# Mutating a minibinder against a JAB domain-containing protein

The starting design is an 80-residue, three-helix minibinder that lies across two helices of its target, a JAB domain-containing protein from Flavobacteriales. All structures and effects described here are predictions from a structural model, plausible but untested by experiment.

Target sequence: METTINEIQVSYTSKFLSKDPISTSTEAFRYAIKIWNMDTIDLFEEFKVLYLNKNNMVIGYYALGKGGIDFCSVDVRLLLSVALTTNSTGFIIVHNHPSGKLMPSEADKKITKQIQDCCKIMNLGLLDHLIISSSGYFSFMDECMM

Starting binder: SNDPNLSPEEQKKLQKMLAEMMDTLMIRLKRIVAIKGLSKEEGKKFKKEHMKRLKKVLNASKGEFKKRVQEVIKFLRSIQ

A model of the two together, with the target as the first chain:
């Protein structure tokens, strides 16, 4: 066994998830805050995925990446395979900026396009990409960047 | 409107990444079946849900990616 850092389990929390669908970025942000460690949101970057069913209800989340994130070591293969092994029809990708800056980097834009391109082929929906901080969020969808 | 066609190199990279994603998917499906164990009813439902999407993807796939989609479909059909 070399390392287990690439073995990530889907966190399933359906007992505690709201039954209301996500229809706005504000609603998506509220769910993101519930799954984020607010004690560390200003310390290091994390990348998480909210998985949604056909009714836009959150069915679970996946903590995909942590730390050292100037180029985002997000494994898109794993992200998509999790969607395909659940009853997901789409998902929202979320990451935080410890600095509090709510603007996407070039790496953020690149990964968003890459995932969007894959989703078109796989008949999945990338519904939004949120950048969050302790004070608010940026939505790629709201800002017409996707 | 500003989503231009990918270059041939970009399309090739996308197809390779999707083929690799299918390999990852196969590993995950095998683990779900082997570790969690599925009842007969769970297996039937699991197969039905995944097969529907993959058949649509298969019809729109080519090359190495298509081969990987076919392998996953074959695995799903083998589930009791």
């Amino acid at each position: 066994m070399e390392t287990t850092i690439n073995e990530i389990q889907v966190s399933y929390t359906s007992k505690f998830l709201s039954k209301d669908p996500i229809s706005t970025s504000t609603e998506a942000f509220r769910y993101a805050i519930k799954i984020w460690n607010m004690d560390t949101i200003d310390l290091f970057e994390e990348f998480k995925v909210l998985y949604l069913n056909k009714n836009n209800m959150v069915i679970g989340y996946y903590a995909l990446g942590k730390g050292g994130i100037d180029f985002c070591s997000v494994d898109v293969r794993l992200l998509l395979s999790v969607a395909l092994t659940t009853n997901s029809t789409g998902f929202i990708i979320v990451h935080n900026h410890p600095s509090g800056k709510l603007m996407p980097s070039e790496a953020d834009k690149k990964i968003t396009k890459q995932i969007q391109d894959c989703c078109k082929i796989m008949n999945l929906g990338l519904l939004d990409h949120l950048i969050i901080s302790s004070s608010g969020y940026f939505s790629f969808m709201d800002e017409c960047m996707m | 409107s500003n989503d231009p066609n990918l270059s041939p190199e970009e399309q090739k990279k996308l197809q390779k990444m999707l083929a690799e994603m299918m390999d990852t998917l196969m590993i995950r499906l095998k683990r779900i079946v082997a570790i969690k164990g599925l009842s007969k009813e769970e297996g039937k439902k699991f197969k039905k849900e995944h097969m529907k999407r993959l058949k649509k993807v298969l019809n729109a796939s080519k090359g190495e990616f298509k081969k990987r989609v076919q392998e996953v479909i074959k695995f799903l059909r083998s589930i009791q």

The binder's first helix supplies most of the interface. Its Leu14, Met17, Leu18 and Met21 cover a largely nonpolar target patch that includes Leu80, Cys118, Ile121 and Met122, and its later turns pass target Ser81 and Thr85. From the second helix, His50 and Arg53 hydrogen-bond to the target's backbone, while the third helix contributes Phe65.

Each round mutates the binder and compares it with the reference, the best design so far.

## Round 1: Met21Asp

Met21 sits among target Arg77, Leu80, Leu84 and Met122. With aspartate there, predicted affinity falls sharply. The model cannot place the variant reliably, probably because a short, charged side chain is costly to bury among nonpolar groups. The starting design remains the reference.

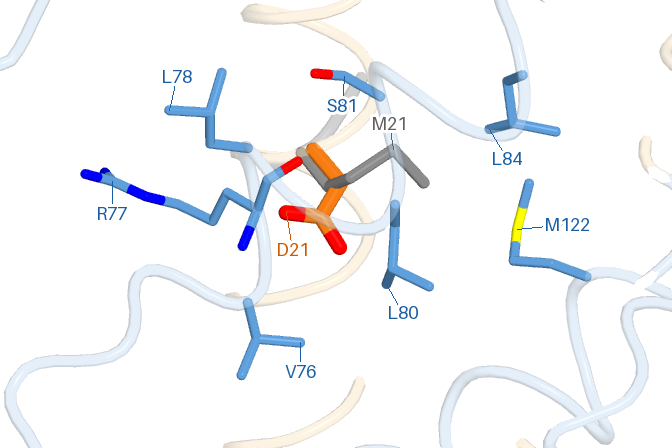
Met21Asp laid onto the reference pose near target Arg77, Leu80, Leu84 and Met122, with the old side chain gray, the new one orange and target residues blue. Dashes in these pictures mark polar contacts in a single prediction; the text follows the consensus of the predictions, so the two can differ.

## Round 2: Leu18Tyr

Leu18 rests against target Cys118, Ile121 and Met122. The tyrosine variant is predicted to bind far worse and is dropped. No dependable binding arrangement emerges, suggesting that a bulky ring with a polar tip does not fit here.

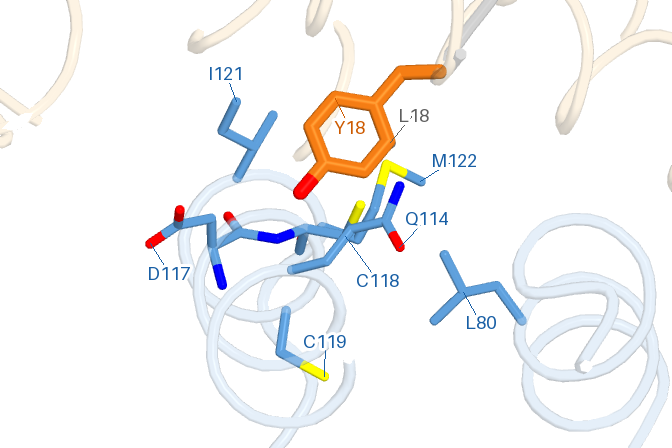
Leu18Tyr laid onto the reference pose, beside target Cys118, Ile121 and Met122.

## Round 3: Met21Tyr

Tyrosine now replaces the methionine spanning target Arg77, Leu80, Leu84 and Met122. Predicted affinity falls, so Met21 stays. The ring touches target Val76, Arg77 and Leu80 but misses Leu84 and Met122, and binder Met17 loses target Val76 and Cys118. A flexible chain seems to follow this surface better.

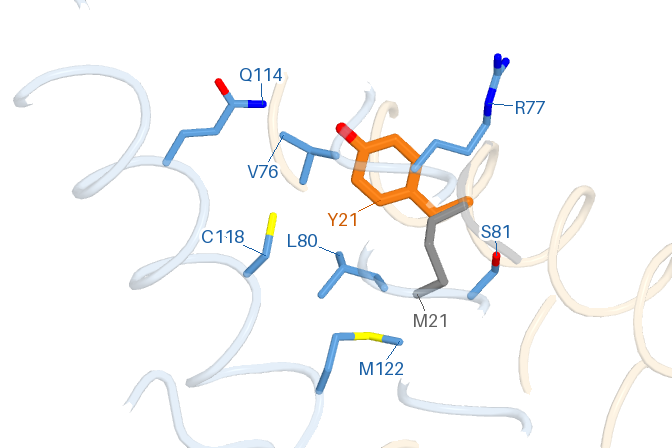
Met21Tyr with target Val76, Arg77, Leu80 and Met122.

## Round 4: Leu18Ala

This mutation trims the leucine touching target Cys118, Ile121 and Met122 to a methyl group. Predicted affinity falls steeply, and leucine is retained. The variant has no reliable pose. Together with the tyrosine result, this suggests that the site needs filling without crowding.

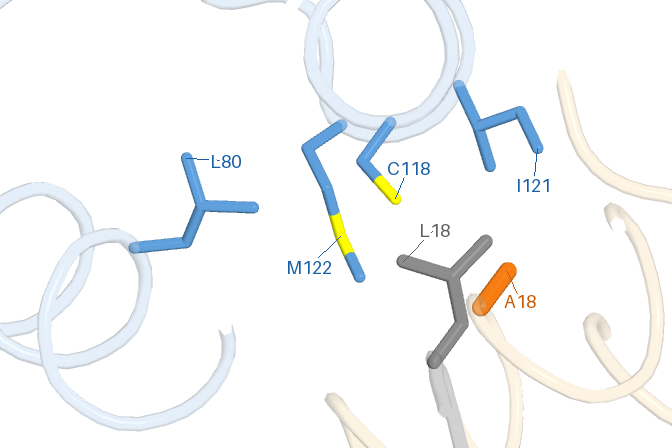
Leu18Ala with target Leu80, Cys118, Ile121 and Met122.

## Round 5: Arg53Gln

Arg53 leans on target Leu84 and Leu124 and hydrogen-bonds to the backbone of Ser88, Met122 and Asn123. With glutamine, the design is predicted to bind worse and is set aside. The shorter side chain loses target Ser88 and Leu124, and binder Arg28 loses its bond to target Thr85. A new bond from binder Glu49 to target Asn87 apparently cannot compensate.

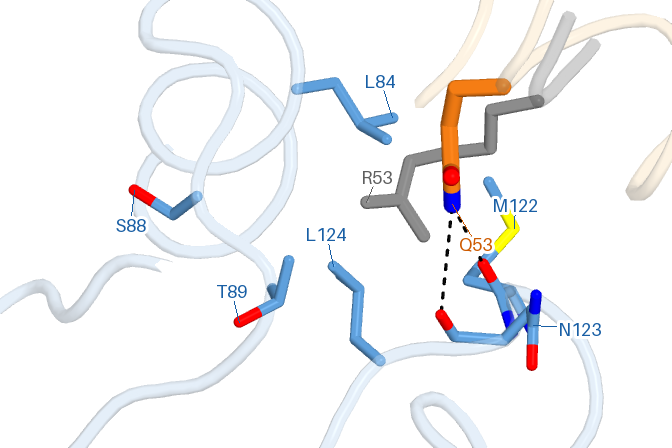
Arg53Gln with target Leu84, Ser88, Met122, Asn123 and Leu124.

## Round 6: Leu6Ala, Leu14Ile, Arg28Lys and Ile32Val

Leu6 grazes target Lys113 and Asp117, while Leu14 covers target Asp117, Cys118 and Ile121. Arg28 touches target Ser81 and Val82 and hydrogen-bonds to Thr85, which binder Ile32 also meets. Predicted affinity is essentially unchanged, and the reference stands.

Ala6 and Val32 make no lasting contact and Ile14 only skims the target, but Lys28 forms a salt bridge with target Glu7. Gains and losses may cancel.

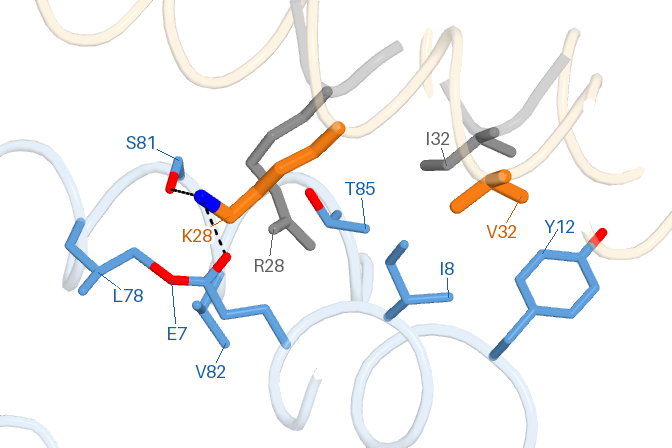
Arg28Lys and Ile32Val with target Glu7, Ser81, Val82 and Thr85.

## Round 7: His50Tyr

His50 touches target Thr85 and hydrogen-bonds to the backbone of Leu84. The variant is predicted to bind worse and is not kept. Tyrosine bonds to the backbone of both residues, and further polar contacts appear elsewhere, so the contacts do not explain the decline.

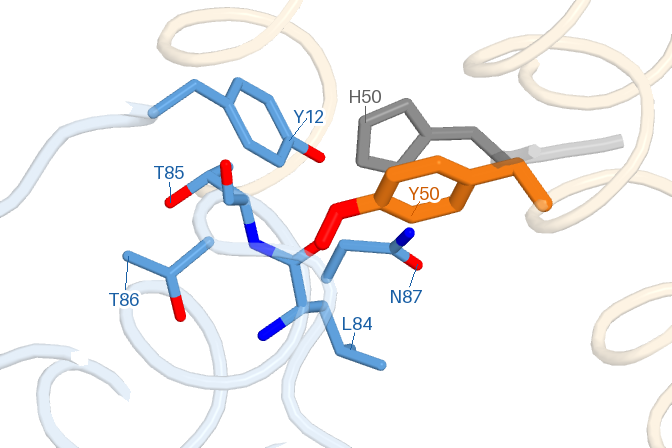
His50Tyr with target Leu84, Thr85, Thr86 and Asn87.

## Round 8: Phe65Met

Phe65 lies over target Ile121 and Met122. Predicted affinity falls with methionine, so the ring stays. Met65 reaches only Met122, and binder Arg53 slips off target Leu124. The broad phenyl ring likely covers the patch more completely.

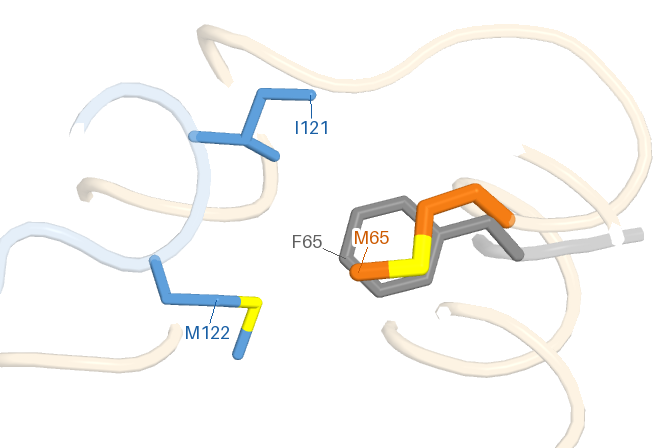
Phe65Met with target Ile121 and Met122.

## Round 9: Thr24Ile

Thr24 contacts target Ser81. The isoleucine variant is predicted to bind better and becomes the reference. Ile24 keeps that contact and adds target Arg77, although binder Arg53 loses target Leu124. Exchanging a hydroxyl for more hydrocarbon plausibly improves packing along the nonpolar stem of Arg77.

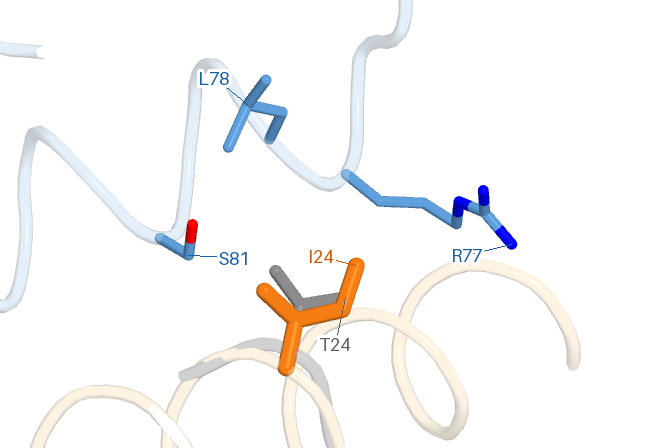
Thr24Ile with target Arg77, Leu78 and Ser81.

## Round 10: His50Arg

Arginine replaces the histidine that touches target Thr85 and bonds to the backbone of Leu84. Predicted affinity rises, and His50Arg joins Thr24Ile in the reference. Arg50 bonds to the backbone of Thr85; binder Arg53 regains target Leu124, while binder Arg28 loses packing against Thr85. A long, positive side chain may suit the exposed carbonyls at the end of this target helix better than either ring tried here.

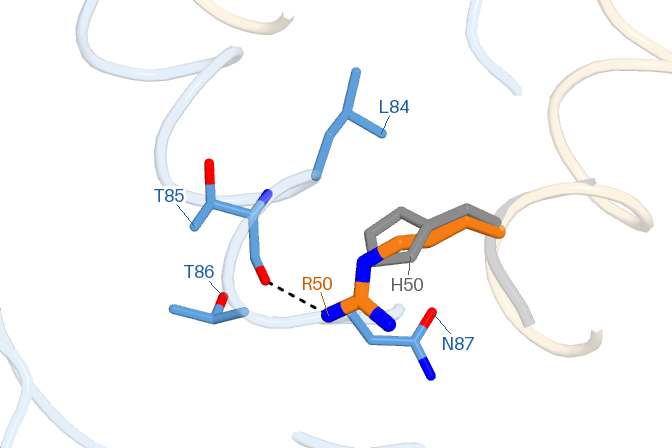
His50Arg with target Leu84, Thr85, Thr86 and Asn87.

## Round 11: Val57Ile

Val57, on the second helix, abuts target Met122. With one more carbon, the design is predicted to bind worse, so valine remains. Isoleucine touches the same residue; crowding is possible, but the contacts show no cause.

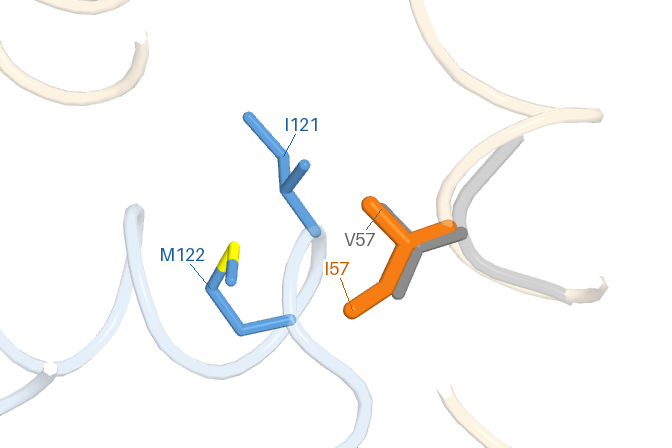
Val57Ile with target Ile121 and Met122.

## Round 12: Asp3Ser, Leu6Ile, Ile24Tyr and Arg53Tyr

In the reference, Asp3 brushes target Lys113, Leu6 meets target Asp117, and Ile24 lies on target Arg77 and Ser81. Arg53 touches target Leu124 and bonds to the backbone of Ser88, Met122 and Asn123. Predicted affinity falls, and all four mutations are discarded.

Tyr24 hydrogen-bonds to target Arg77, but Tyr53 keeps only the Met122 backbone bond. That loss echoes Arg53Gln and may contribute, though no mutation is isolated here.

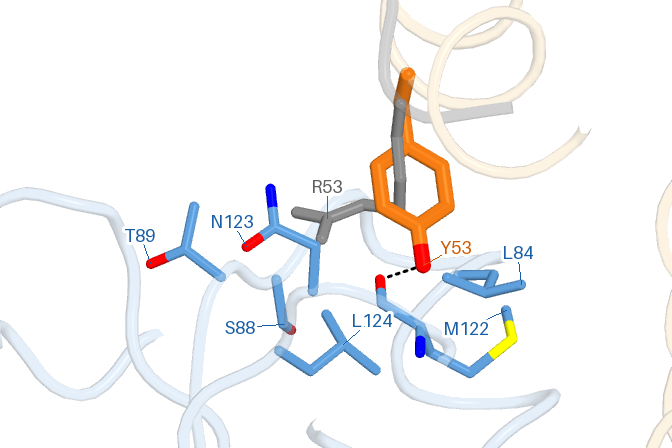
Arg53Tyr with target Leu84, Ser88, Met122 and Asn123.

## Round 13: Arg28Leu

Arg28 rests on target Ser81 and hydrogen-bonds to Thr85. The leucine variant is predicted to bind about as well, leaving the reference unchanged. Leu28 lies against both residues, and binder Leu25 also reaches Thr85, so added packing may offset the lost bond.

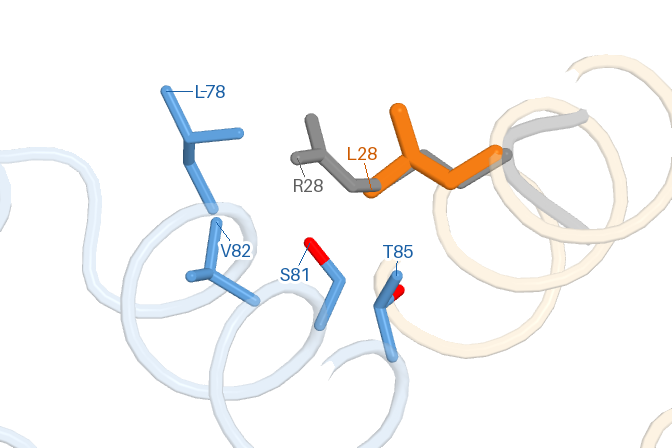
Arg28Leu with target Ser81, Val82 and Thr85.

## Round 14: Asn5Gly, Arg28Leu, Ile35Glu and Leu38Phe

Of these four residues, only Arg28 steadily engages the target, at Ser81 and Thr85. Predicted affinity rises, and all four mutations enter the reference.

Leu28 covers target Ser81, Val82 and Thr85. Binder Leu25 and Ile32 gain contact with Ser81 and Thr85 respectively, and binder Arg50 bonds to target Asn87. Gly5, Glu35 and Phe38 make no stable target contact. Since Arg28Leu alone is neutral, one or more of them presumably helps indirectly, perhaps by adjusting how the helices sit.

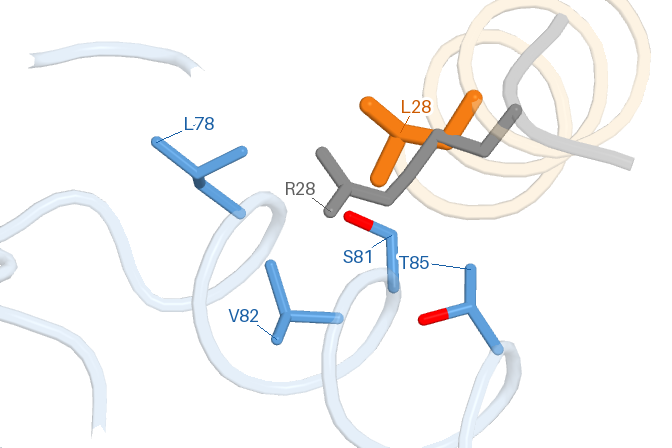
Arg28Leu with target Leu78, Ser81, Val82 and Thr85.

## Round 15: Gln15Ile, Met17Trp, Arg50His and Lys56His

Gln15 and Lys56 lightly touch target Ile121 and Asn123 respectively. Met17 contacts target Val76, Arg77, Gln114 and Cys118, and Arg50 bonds to target Asn87 and the backbone of Leu84, Thr85 and Thr86. The combination is predicted to bind far worse and is dropped.

Trp17 trades target Gln114 for Leu80, His50 loses the Thr85 and Thr86 bonds, and binder Leu14 leaves target Asp117 and Cys118. Tryptophan's bulk and histidine's shorter reach could both matter, but their effects cannot be separated.

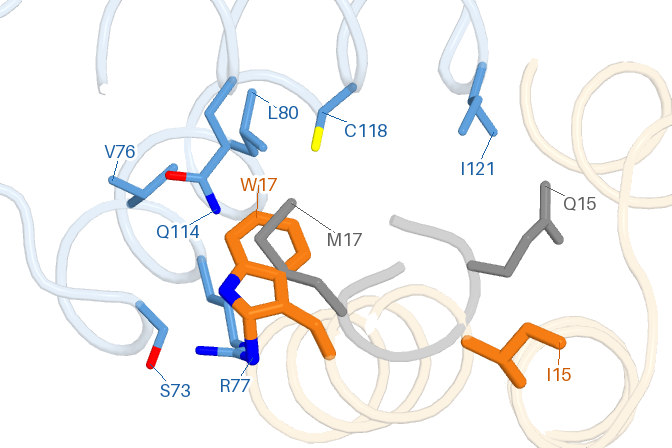
Met17Trp and Gln15Ile with target Val76, Arg77, Leu80, Cys118 and Ile121.

## Round 16: Phe65Tyr

A hydroxyl is added to the ring covering target Ile121 and Met122. Predicted affinity falls by a wide margin, and Phe65 stays. Tyr65 merely grazes Met122, and binder Leu25 and Leu28 lose contacts farther away. The polar group probably resists burial and shifts the binder.

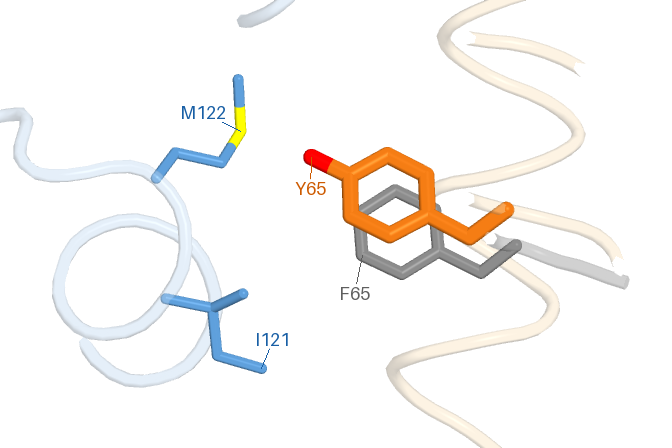
Phe65Tyr with target Ile121 and Met122.

## Round 17: Leu14Glu

Leu14 nestles against target Asp117, Cys118 and Ile121. With glutamate, the design is predicted to bind much worse, so leucine is kept. Glu14 gives up that packing and brings a negative charge close to Asp117. Repulsion likely compounds the loss of nonpolar contact.

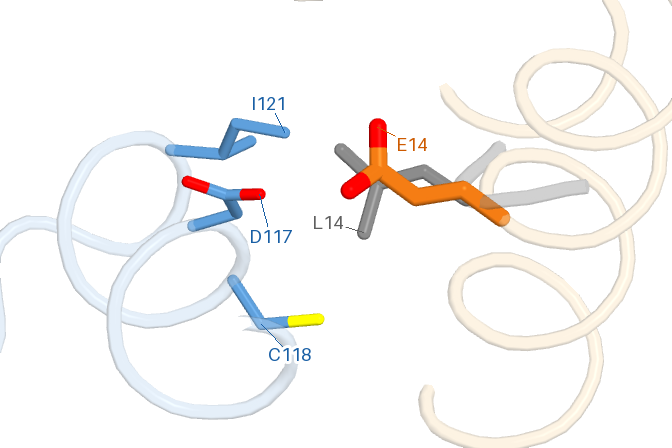
Leu14Glu with target Asp117, Cys118 and Ile121.

## Round 18: Arg31Ile

Arg31, on the first helix, has no persistent target contact. Predicted affinity holds roughly level, and the reference stands. Ile31 also stays out of the interface, which may explain the tolerance. Binder Lys36 and Phe46 newly touch target Met1 and Tyr12 respectively, while binder Leu6 loses target Asp117.

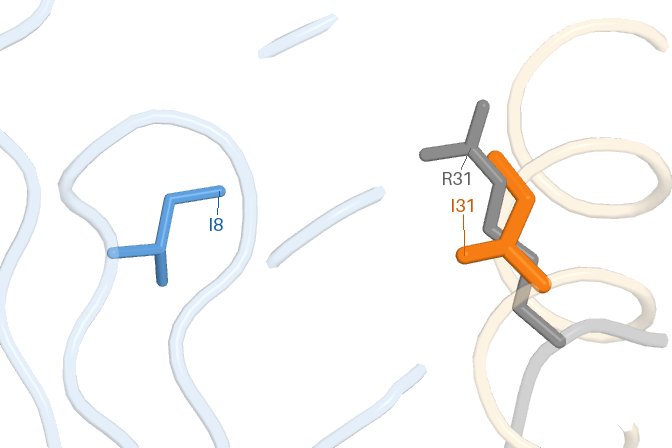
Arg31Ile with target Ile8.

## Round 19: Arg53Glu

Arg53 now lies against target Leu84 and Leu124 and bonds to the backbone of Ser88 and Asn123. When its charge is reversed, predicted affinity falls, so arginine remains. Glu53 only brushes target Asn87 and Asn123, and binder Leu25 and Leu28 lose packing. A likely cause is that a carboxylate cannot donate hydrogen bonds to backbone carbonyls.

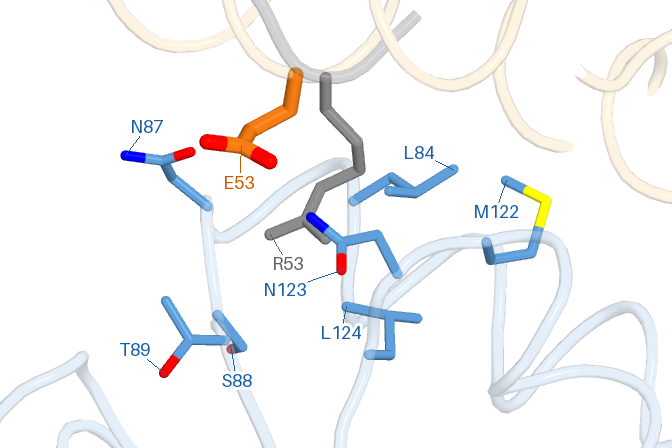
Arg53Glu with target Leu84, Asn87, Ser88, Asn123 and Leu124.

## The resulting design

The best design is the reference from round 14, carrying Asn5Gly, Thr24Ile, Arg28Leu, Ile35Glu, Leu38Phe and His50Arg. It is predicted to bind far better than the starting design, and its interface is modelled with confidence.

Final binder: SNDPGLSPEEQKKLQKMLAEMMDILMILLKRIVAEKGFSKEEGKKFKKERMKRLKKVLNASKGEFKKRVQEVIKFLRSIQ

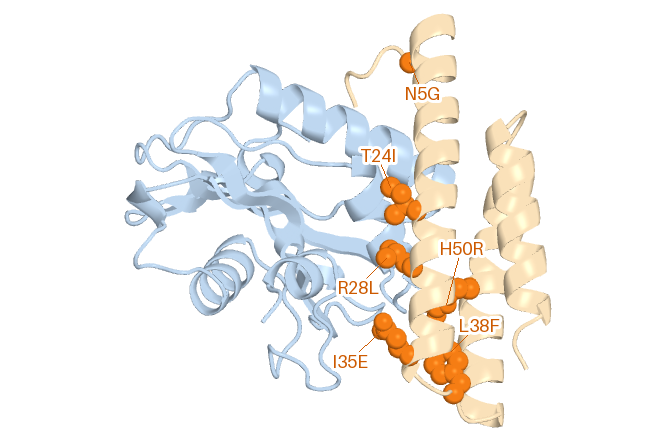
The whole final complex, with the target pale blue, the binder pale orange and side chains that differ from the start as orange spheres.

## What this target wants from a binder

The predictions favor closely fitted nonpolar side chains over target Leu80, Leu84, Cys118, Ile121 and Met122. Binder Leu14, Met17, Leu18, Met21, Val57 and Phe65 provide this core. Isoleucine at binder position 24 extends it, while leucine at 28 is neutral alone and favored only as part of a combination.

At the edge, the predictions favor arginine at binder positions 50 and 53, where long hydrogen-bond donors can reach the backbone at the ends of the target helices and in the adjoining loops.

They disfavor acidic residues at binder positions 14, 21 and 53, tyrosine at 18, 21, 50 and 65, and shorter side chains at 18 and 53. Even conservative swaps, such as isoleucine at 57 or methionine at 65, lower predicted affinity, so shape appears to matter as well as hydrophobicity.